User: The target is a bacterial RNA polymerase alpha subunit C-terminal domain-containing protein.

Target sequence: MEAKNTTSPFGKLGNPAQRALANAGITTLQQLSTFTEKEILKLHGMGKASLPILRSALEQVGLAFAG

Starting nanobody, numbered sequentially like the target: EVQLVESGGGLVQAGGSLRLSCAASGFTVSSNHMTWYRQAPGKEREWVAAITTDGRTRYADSVKGRFTISRDNSKNTVYLQMNSLKPEDTAVYYCNVELEGRPSPEGLYWGQGTQVTVSS

Computed backbone of the complex, before any changes:
């Protein structure tokens, strides 16, 4: 339900980036925080422009990328 | 009510070992992605280890090969076995869960933390 699929916990990501996270099984900010920025950039469809968005989303809940 | 209670911290010499426990109530640890974080004085909280619902584990590079996360479903408890401890491992260690269906920040729960101090 609360899949508010149009409103991602990761912020305003483009569709390729959203798909990249979903394909990697990353559905929460807690899960995202277990990956480094480098690891996330290796995902197909994930561009550098997404990193500031993800970093901001993590910071809002007191988390950060691994590493 | 959701609670996480960490224990097992203490003072230990470099090279030593400690086993941390995170006793959970109000949810089932095996049904959730469980995570250990740590925070040293003056530093940001950083991720240490995670265990998925299907039992897969991940570790921060700084602890790989030295720390092991595990769980005991019958005790609803998550563990962090810390070996070959170094002074830079000194921190307050927290366990954390994000409950499905309650995205952050409402879904994030933290324990009170347990202090680990590694002396040289």

Model: All structures and binding effects here are model predictions, with no laboratory measurement behind them.

User: The first round is Glu100His in the nanobody's CDR3, where the glutamate only grazes target Thr27 and Thr28. What happens?

Model: The prediction is about level, so the starting design remains the reference, the best so far. His100 rests against Thr28 and binder Glu106 reaches target Val61, with no evident benefit.

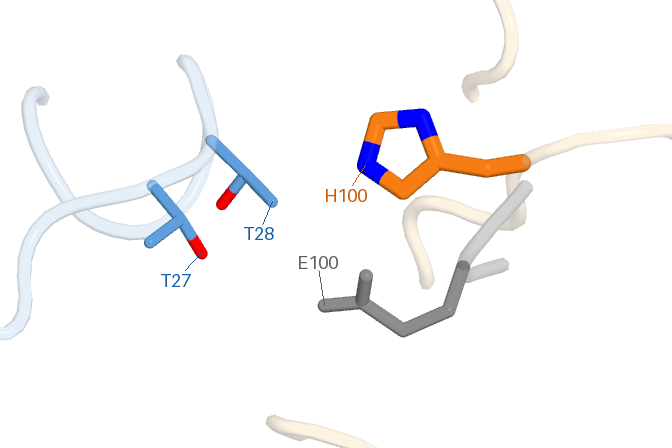
Glu100His beside Thr27 and Thr28, with the old side chain gray, the new one orange and target residues blue. Here and below, any dashes link polar atoms that lie close in one sampled model; the description keeps to bonds found in a majority of the models.

User: What about His33Leu+Thr53Ser+Ser104Pro? His33 in CDR1 hydrogen-bonds to target Gln30 and touches Gln31, Thr53 in CDR2 has no lasting contact, and Ser104 in CDR3 touches target Val61.

Model: Predicted binding hardly moves, and the reference stays. Leu33 lies against both glutamines, keeping the backbone hydrogen bond but losing the side-chain one. Ser53 makes no stable contact, and Pro104 meets target Pro9 and Leu29. Binder Glu44 also nears the like-charged target Glu59, so gains and costs may cancel.

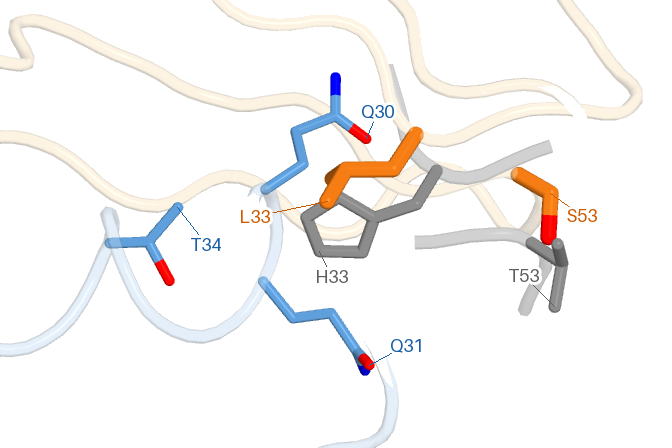
His33Leu and Thr53Ser with target Gln30, Gln31 and Thr34.

User: And Leu108Tyr, where the CDR3 leucine sits against target Val61?

Model: It comes out behind in the prediction and is dropped. The model cannot place this variant reliably, though a bulky aromatic ring may fit poorly beside the valine.

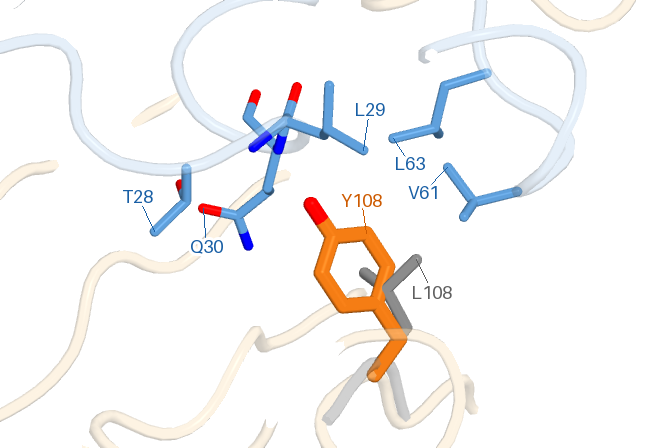
Leu108Tyr overlaid on the earlier pose, near target Leu29, Val61 and Leu63.

User: How does His33Leu do alone, replacing the histidine that meets target Gln30 and Gln31?

Model: It roughly ties in the prediction, leaving the reference in place. Its pose is too uncertain to read, but the histidine's side-chain hydrogen bond seems dispensable.

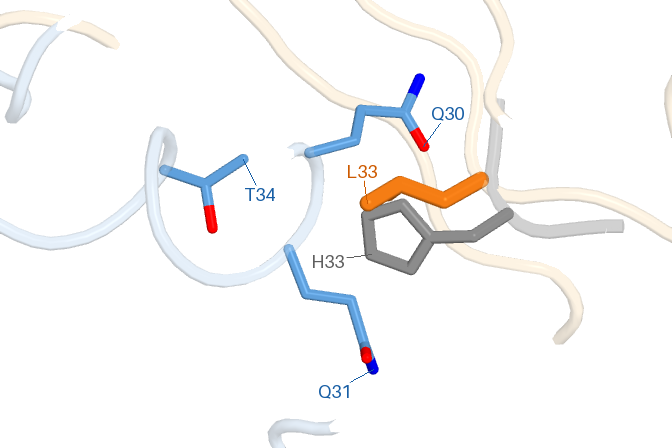
His33Leu near target Gln30, Gln31 and Thr34.

User: Next is Glu100Asp+Pro103Phe+Gly107Asn, all in CDR3. Glu100 brushes target Thr27 and Thr28, while the other two have no regular contact.

Model: This is a predicted loss, without a dependable pose, and is set aside. Proline and glycine often shape loops, so replacing them may disturb CDR3, but no one substitution can be blamed.

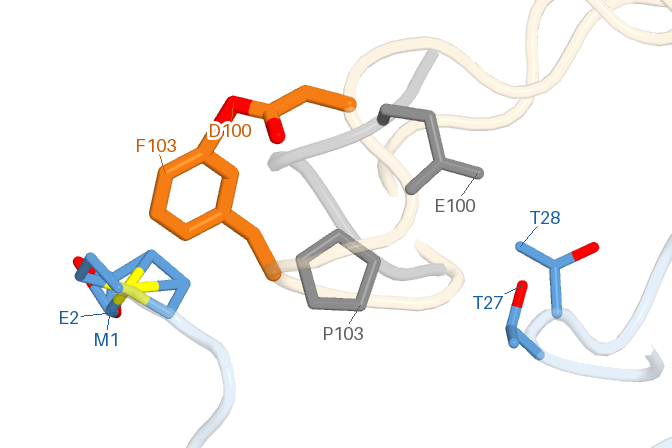
Pro103Phe and Glu100Asp overlaid on the earlier pose, with target Met1, Glu2, Thr27 and Thr28.

User: What does Ser104Pro do by itself, starting from the serine against target Val61?

Model: It comes out ahead in the prediction and becomes the reference. Pro104 trades Val61 for target Pro9 and Leu29. Its nonpolar ring probably suits those residues and may stiffen the loop. Why the earlier combination containing it only tied is unclear.

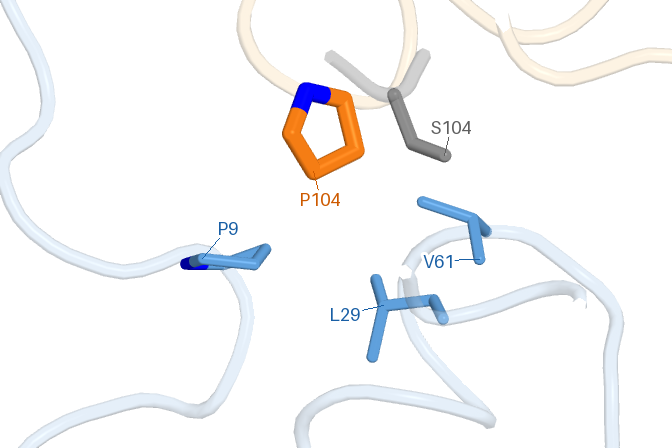
Ser104Pro with target Pro9, Leu29 and Val61.

User: Now Leu108Gln, again replacing the leucine on target Val61?

Model: The variant is far less likely to bind, by the model, and is discarded. No trustworthy pose emerges; a polar amide is probably a poor partner for this hydrophobic patch.

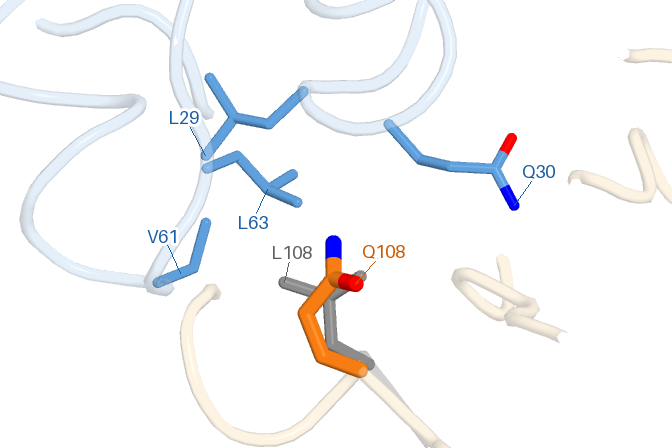
Leu108Gln near target Leu29, Val61 and Leu63.

User: Consider His33Trp+Ala50Arg+Asn96Leu. His33 and CDR3's Asn96 hydrogen-bond to target Gln30, His33 also touches Gln31, and CDR2's Ala50 just brushes target Thr34.

Model: Together they bring a large predicted gain, making this the new reference. Trp33 lies against target Gln31 and Phe35, Arg50 against Thr34, and Leu96 against Gln30 and Leu63. Positions 33 and 96 lose their side-chain hydrogen bonds to Gln30 but keep the backbone ones. Larger side chains probably fill the interface better, though their individual shares are unknown.

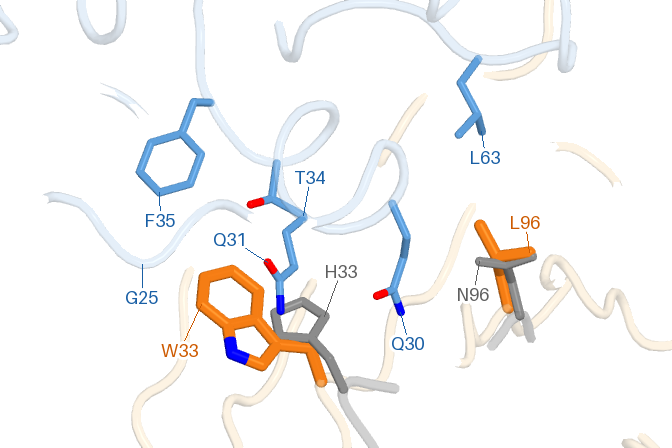
His33Trp and Asn96Leu with target Gln30, Gln31, Phe35 and Leu63.

User: What of Met34Ser+Arg50Ser+Glu98Arg? Met34 in CDR1 skims target Gln30, and Arg50 covers Thr34. Glu98 in CDR3 touches target Thr28 and Gln30 and hydrogen-bonds to the backbone of Leu29 and Gln30.

Model: It falls far behind in the prediction, with no reliable pose, so the reference holds. Arginine cannot accept hydrogen bonds as glutamate does, and the serines remove bulk, including at position 34, which usually supports the nanobody's core. Any of these could matter.

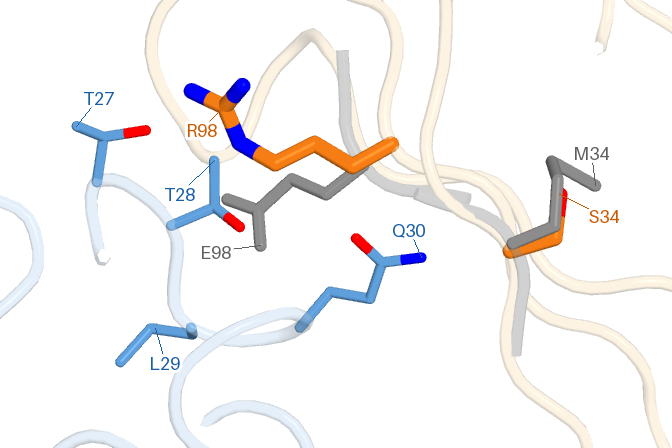
Glu98Arg and Met34Ser overlaid on the earlier pose, near target Thr28, Leu29 and Gln30.

User: And Thr35Ile+Leu96Ile+Leu108Tyr? Thr35 in CDR1 hydrogen-bonds to target Gln30, Leu96 contacts Gln30 and Leu63, and Leu108 touches Val61.

Model: A large predicted loss rules this one out, and its pose is uncertain. Tyr108 was already unfavorable alone. Ile35 also lacks threonine's hydroxyl and Ile96 branches closer to the backbone, which may add to the cost.

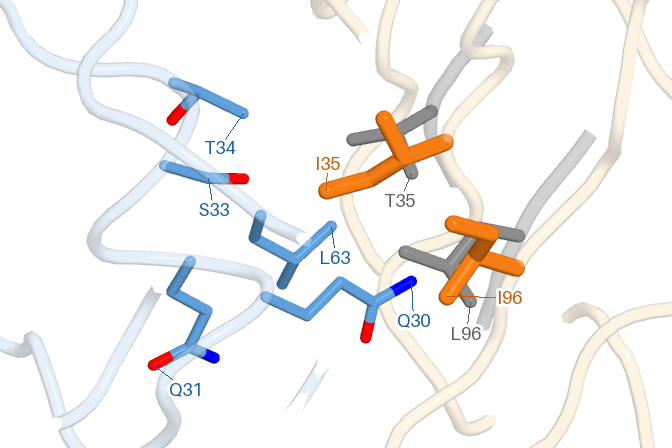
Thr35Ile and Leu96Ile near target Gln30, Ser33 and Leu63.

User: Then comes Met34Leu+Glu98Leu+Pro104Asp. Met34 grazes target Gln30, Glu98 bonds to the backbone of Leu29 and Gln30, and Pro104 rests on Pro9 and Leu29.

Model: By the model it is much less likely to bind, so it is not kept. With no clear pose, reasons are tentative: Leu98 cannot form the glutamate's bonds, and Asp104 would bring charge to a nonpolar spot.

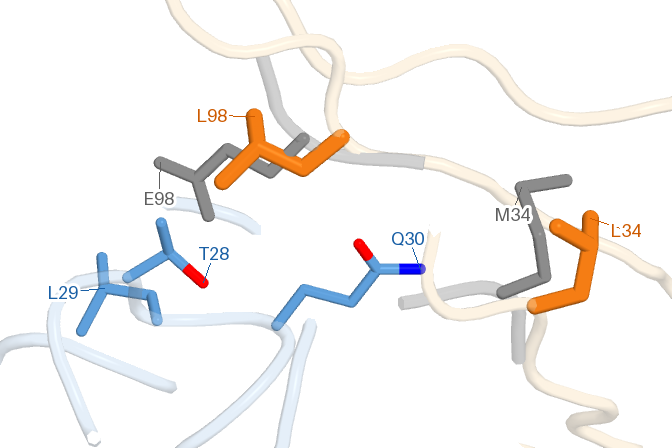
Glu98Leu and Met34Leu beside target Thr28, Leu29 and Gln30.

User: How about Leu108Val, at the contact with target Val61?

Model: The prediction is essentially unchanged, and Leu108 stays. Val108 still touches Val61, while binder Glu98 gains a backbone hydrogen bond to target Gln30 and Leu96 loses target Leu63. Given the tyrosine and glutamine results, this position seems to prefer an aliphatic side chain.

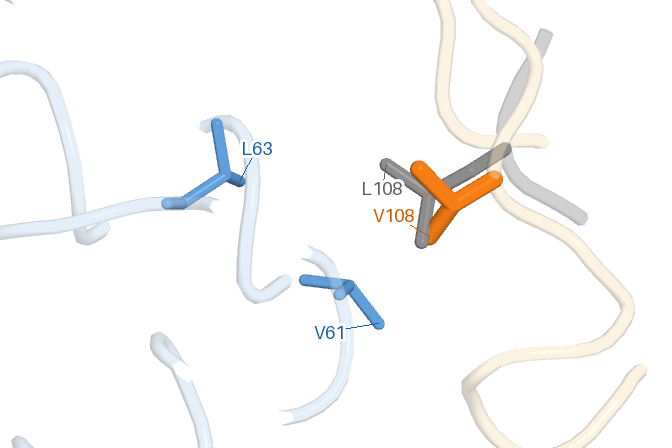
Leu108Val beside target Val61 and Leu63.

User: What happens with Trp33Leu+Arg50Ala+Leu96Asn? These residues currently cover target Gln30, Gln31, Thr34, Phe35 and Leu63.

Model: The predicted loss is large, and the reference stands. Leu33 touches target Gln30 and Gln31 but misses Phe35, Ala50 hardly reaches Thr34, and Asn96 regains its side-chain bond to Gln30 but leaves Leu63. Binder Leu108 picks up Leu63, while Glu100 loses a hydrogen bond to target Thr27 and contact with Thr28. This again suggests that the three larger residues help as a group.

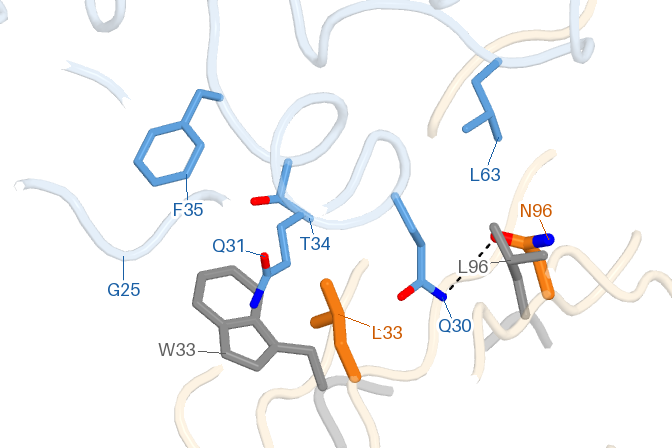
Trp33Leu and Leu96Asn with target Gln30, Gln31, Phe35 and Leu63.

User: And Arg58Asn? This CDR2 arginine forms a salt bridge with target Glu39, hydrogen-bonds to the Thr34 backbone and touches Phe35.

Model: It comes out about even in the prediction and is not adopted. Asn58 holds no persistent contact, so the arginine's interactions apparently bring little net benefit.

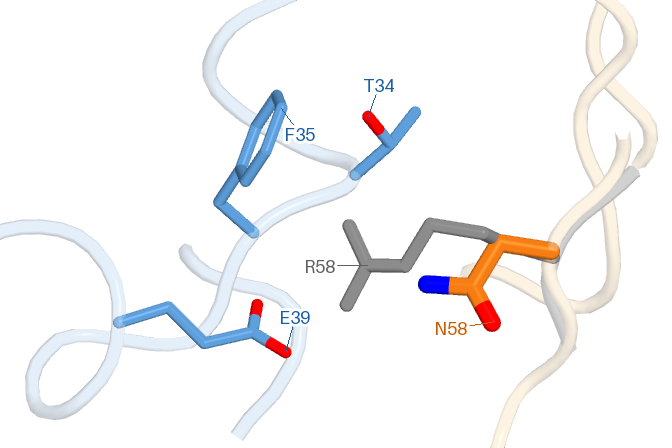
Arg58Asn with target Thr34, Phe35 and Glu39.

User: What about Arg58Lys, replacing that same partner of target Thr34, Phe35 and Glu39?

Model: Here there is a predicted gain, and the variant becomes the reference. Lys58 keeps the salt bridge and the bond to the Thr34 backbone but no longer touches Phe35. The slimmer side chain may fit more easily, though the contacts alone do not explain the improvement.

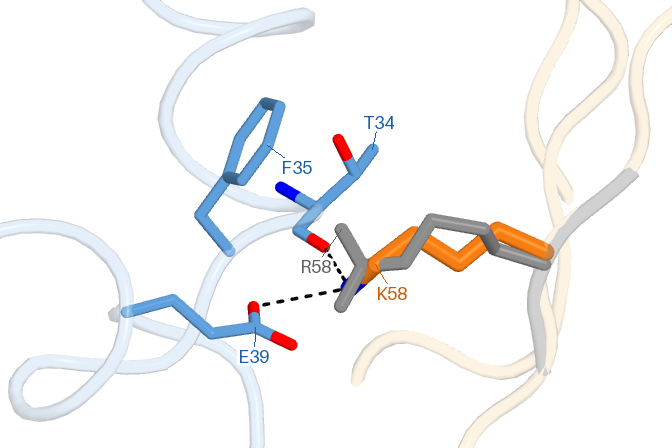
Arg58Lys with target Thr34, Phe35 and Glu39.

User: How does Arg50Ser+Glu98Leu+Pro105Tyr fare? Arg50 covers target Thr34, Glu98 bonds to the backbone of Leu29 and Gln30, and CDR3's Pro105 skims Val61.

Model: It lands well behind in the prediction and is dropped. Ser50 only grazes Thr34, Leu98 touches Thr28 and Gln30 without those bonds, and Tyr105 finds no stable partner. Binder Trp33, Leu96 and Glu100 also lose contacts, while Tyr37, Lys58 and Leu108 gain some. The missing glutamate bonds plausibly contribute, but Glu98 is never changed alone.

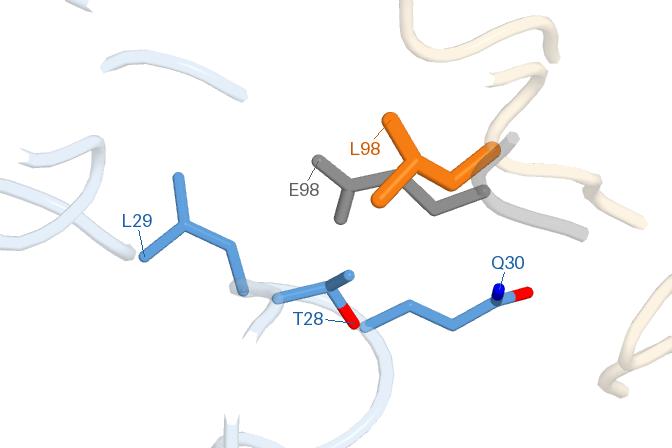
Glu98Leu beside target Thr28, Leu29 and Gln30.

User: Which design is best overall, and what does this target want from a binder?

Model: The best carries His33Trp+Ala50Arg+Arg58Lys+Asn96Leu+Ser104Pro. It is far ahead of the start in the prediction, with a confidently modelled interface.

Final sequence: EVQLVESGGGLVQAGGSLRLSCAASGFTVSSNWMTWYRQAPGKEREWVARITTDGRTKYADSVKGRFTISRDNSKNTVYLQMNSLKPEDTAVYYCLVELEGRPPPEGLYWGQGTQVTVSS

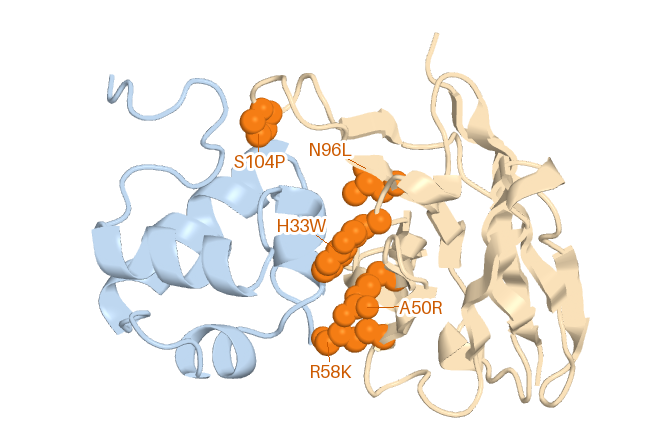
The final complex, with the target pale blue, the binder pale orange and side chains that differ from the start as orange spheres.

The predictions favor surrounding target Gln30 with both hydrogen bonds and close packing. Binder Thr35 and the backbones of 33 and 96 bond to it, while Glu98 bonds to the target backbone there and at Leu29. Large side chains are favored as a set: Trp33 by target Phe35, Arg50 on Thr34 and Leu96 by Leu63.

The target's nonpolar residues are best matched by proline at 104, facing Pro9 and Leu29, and leucine or valine at 108, facing Val61. Lysine is preferred at 58, opposite target Glu39. Framework Tyr37, Trp47 and Trp110, never varied, cover target Ser33, Thr34, Leu63 and Ala66.

The predictions argue against tyrosine or glutamine at 108 and against shrinking 33, 50 and 96 together. Replacing Glu98 also looks risky, although that evidence comes only from combined substitutions.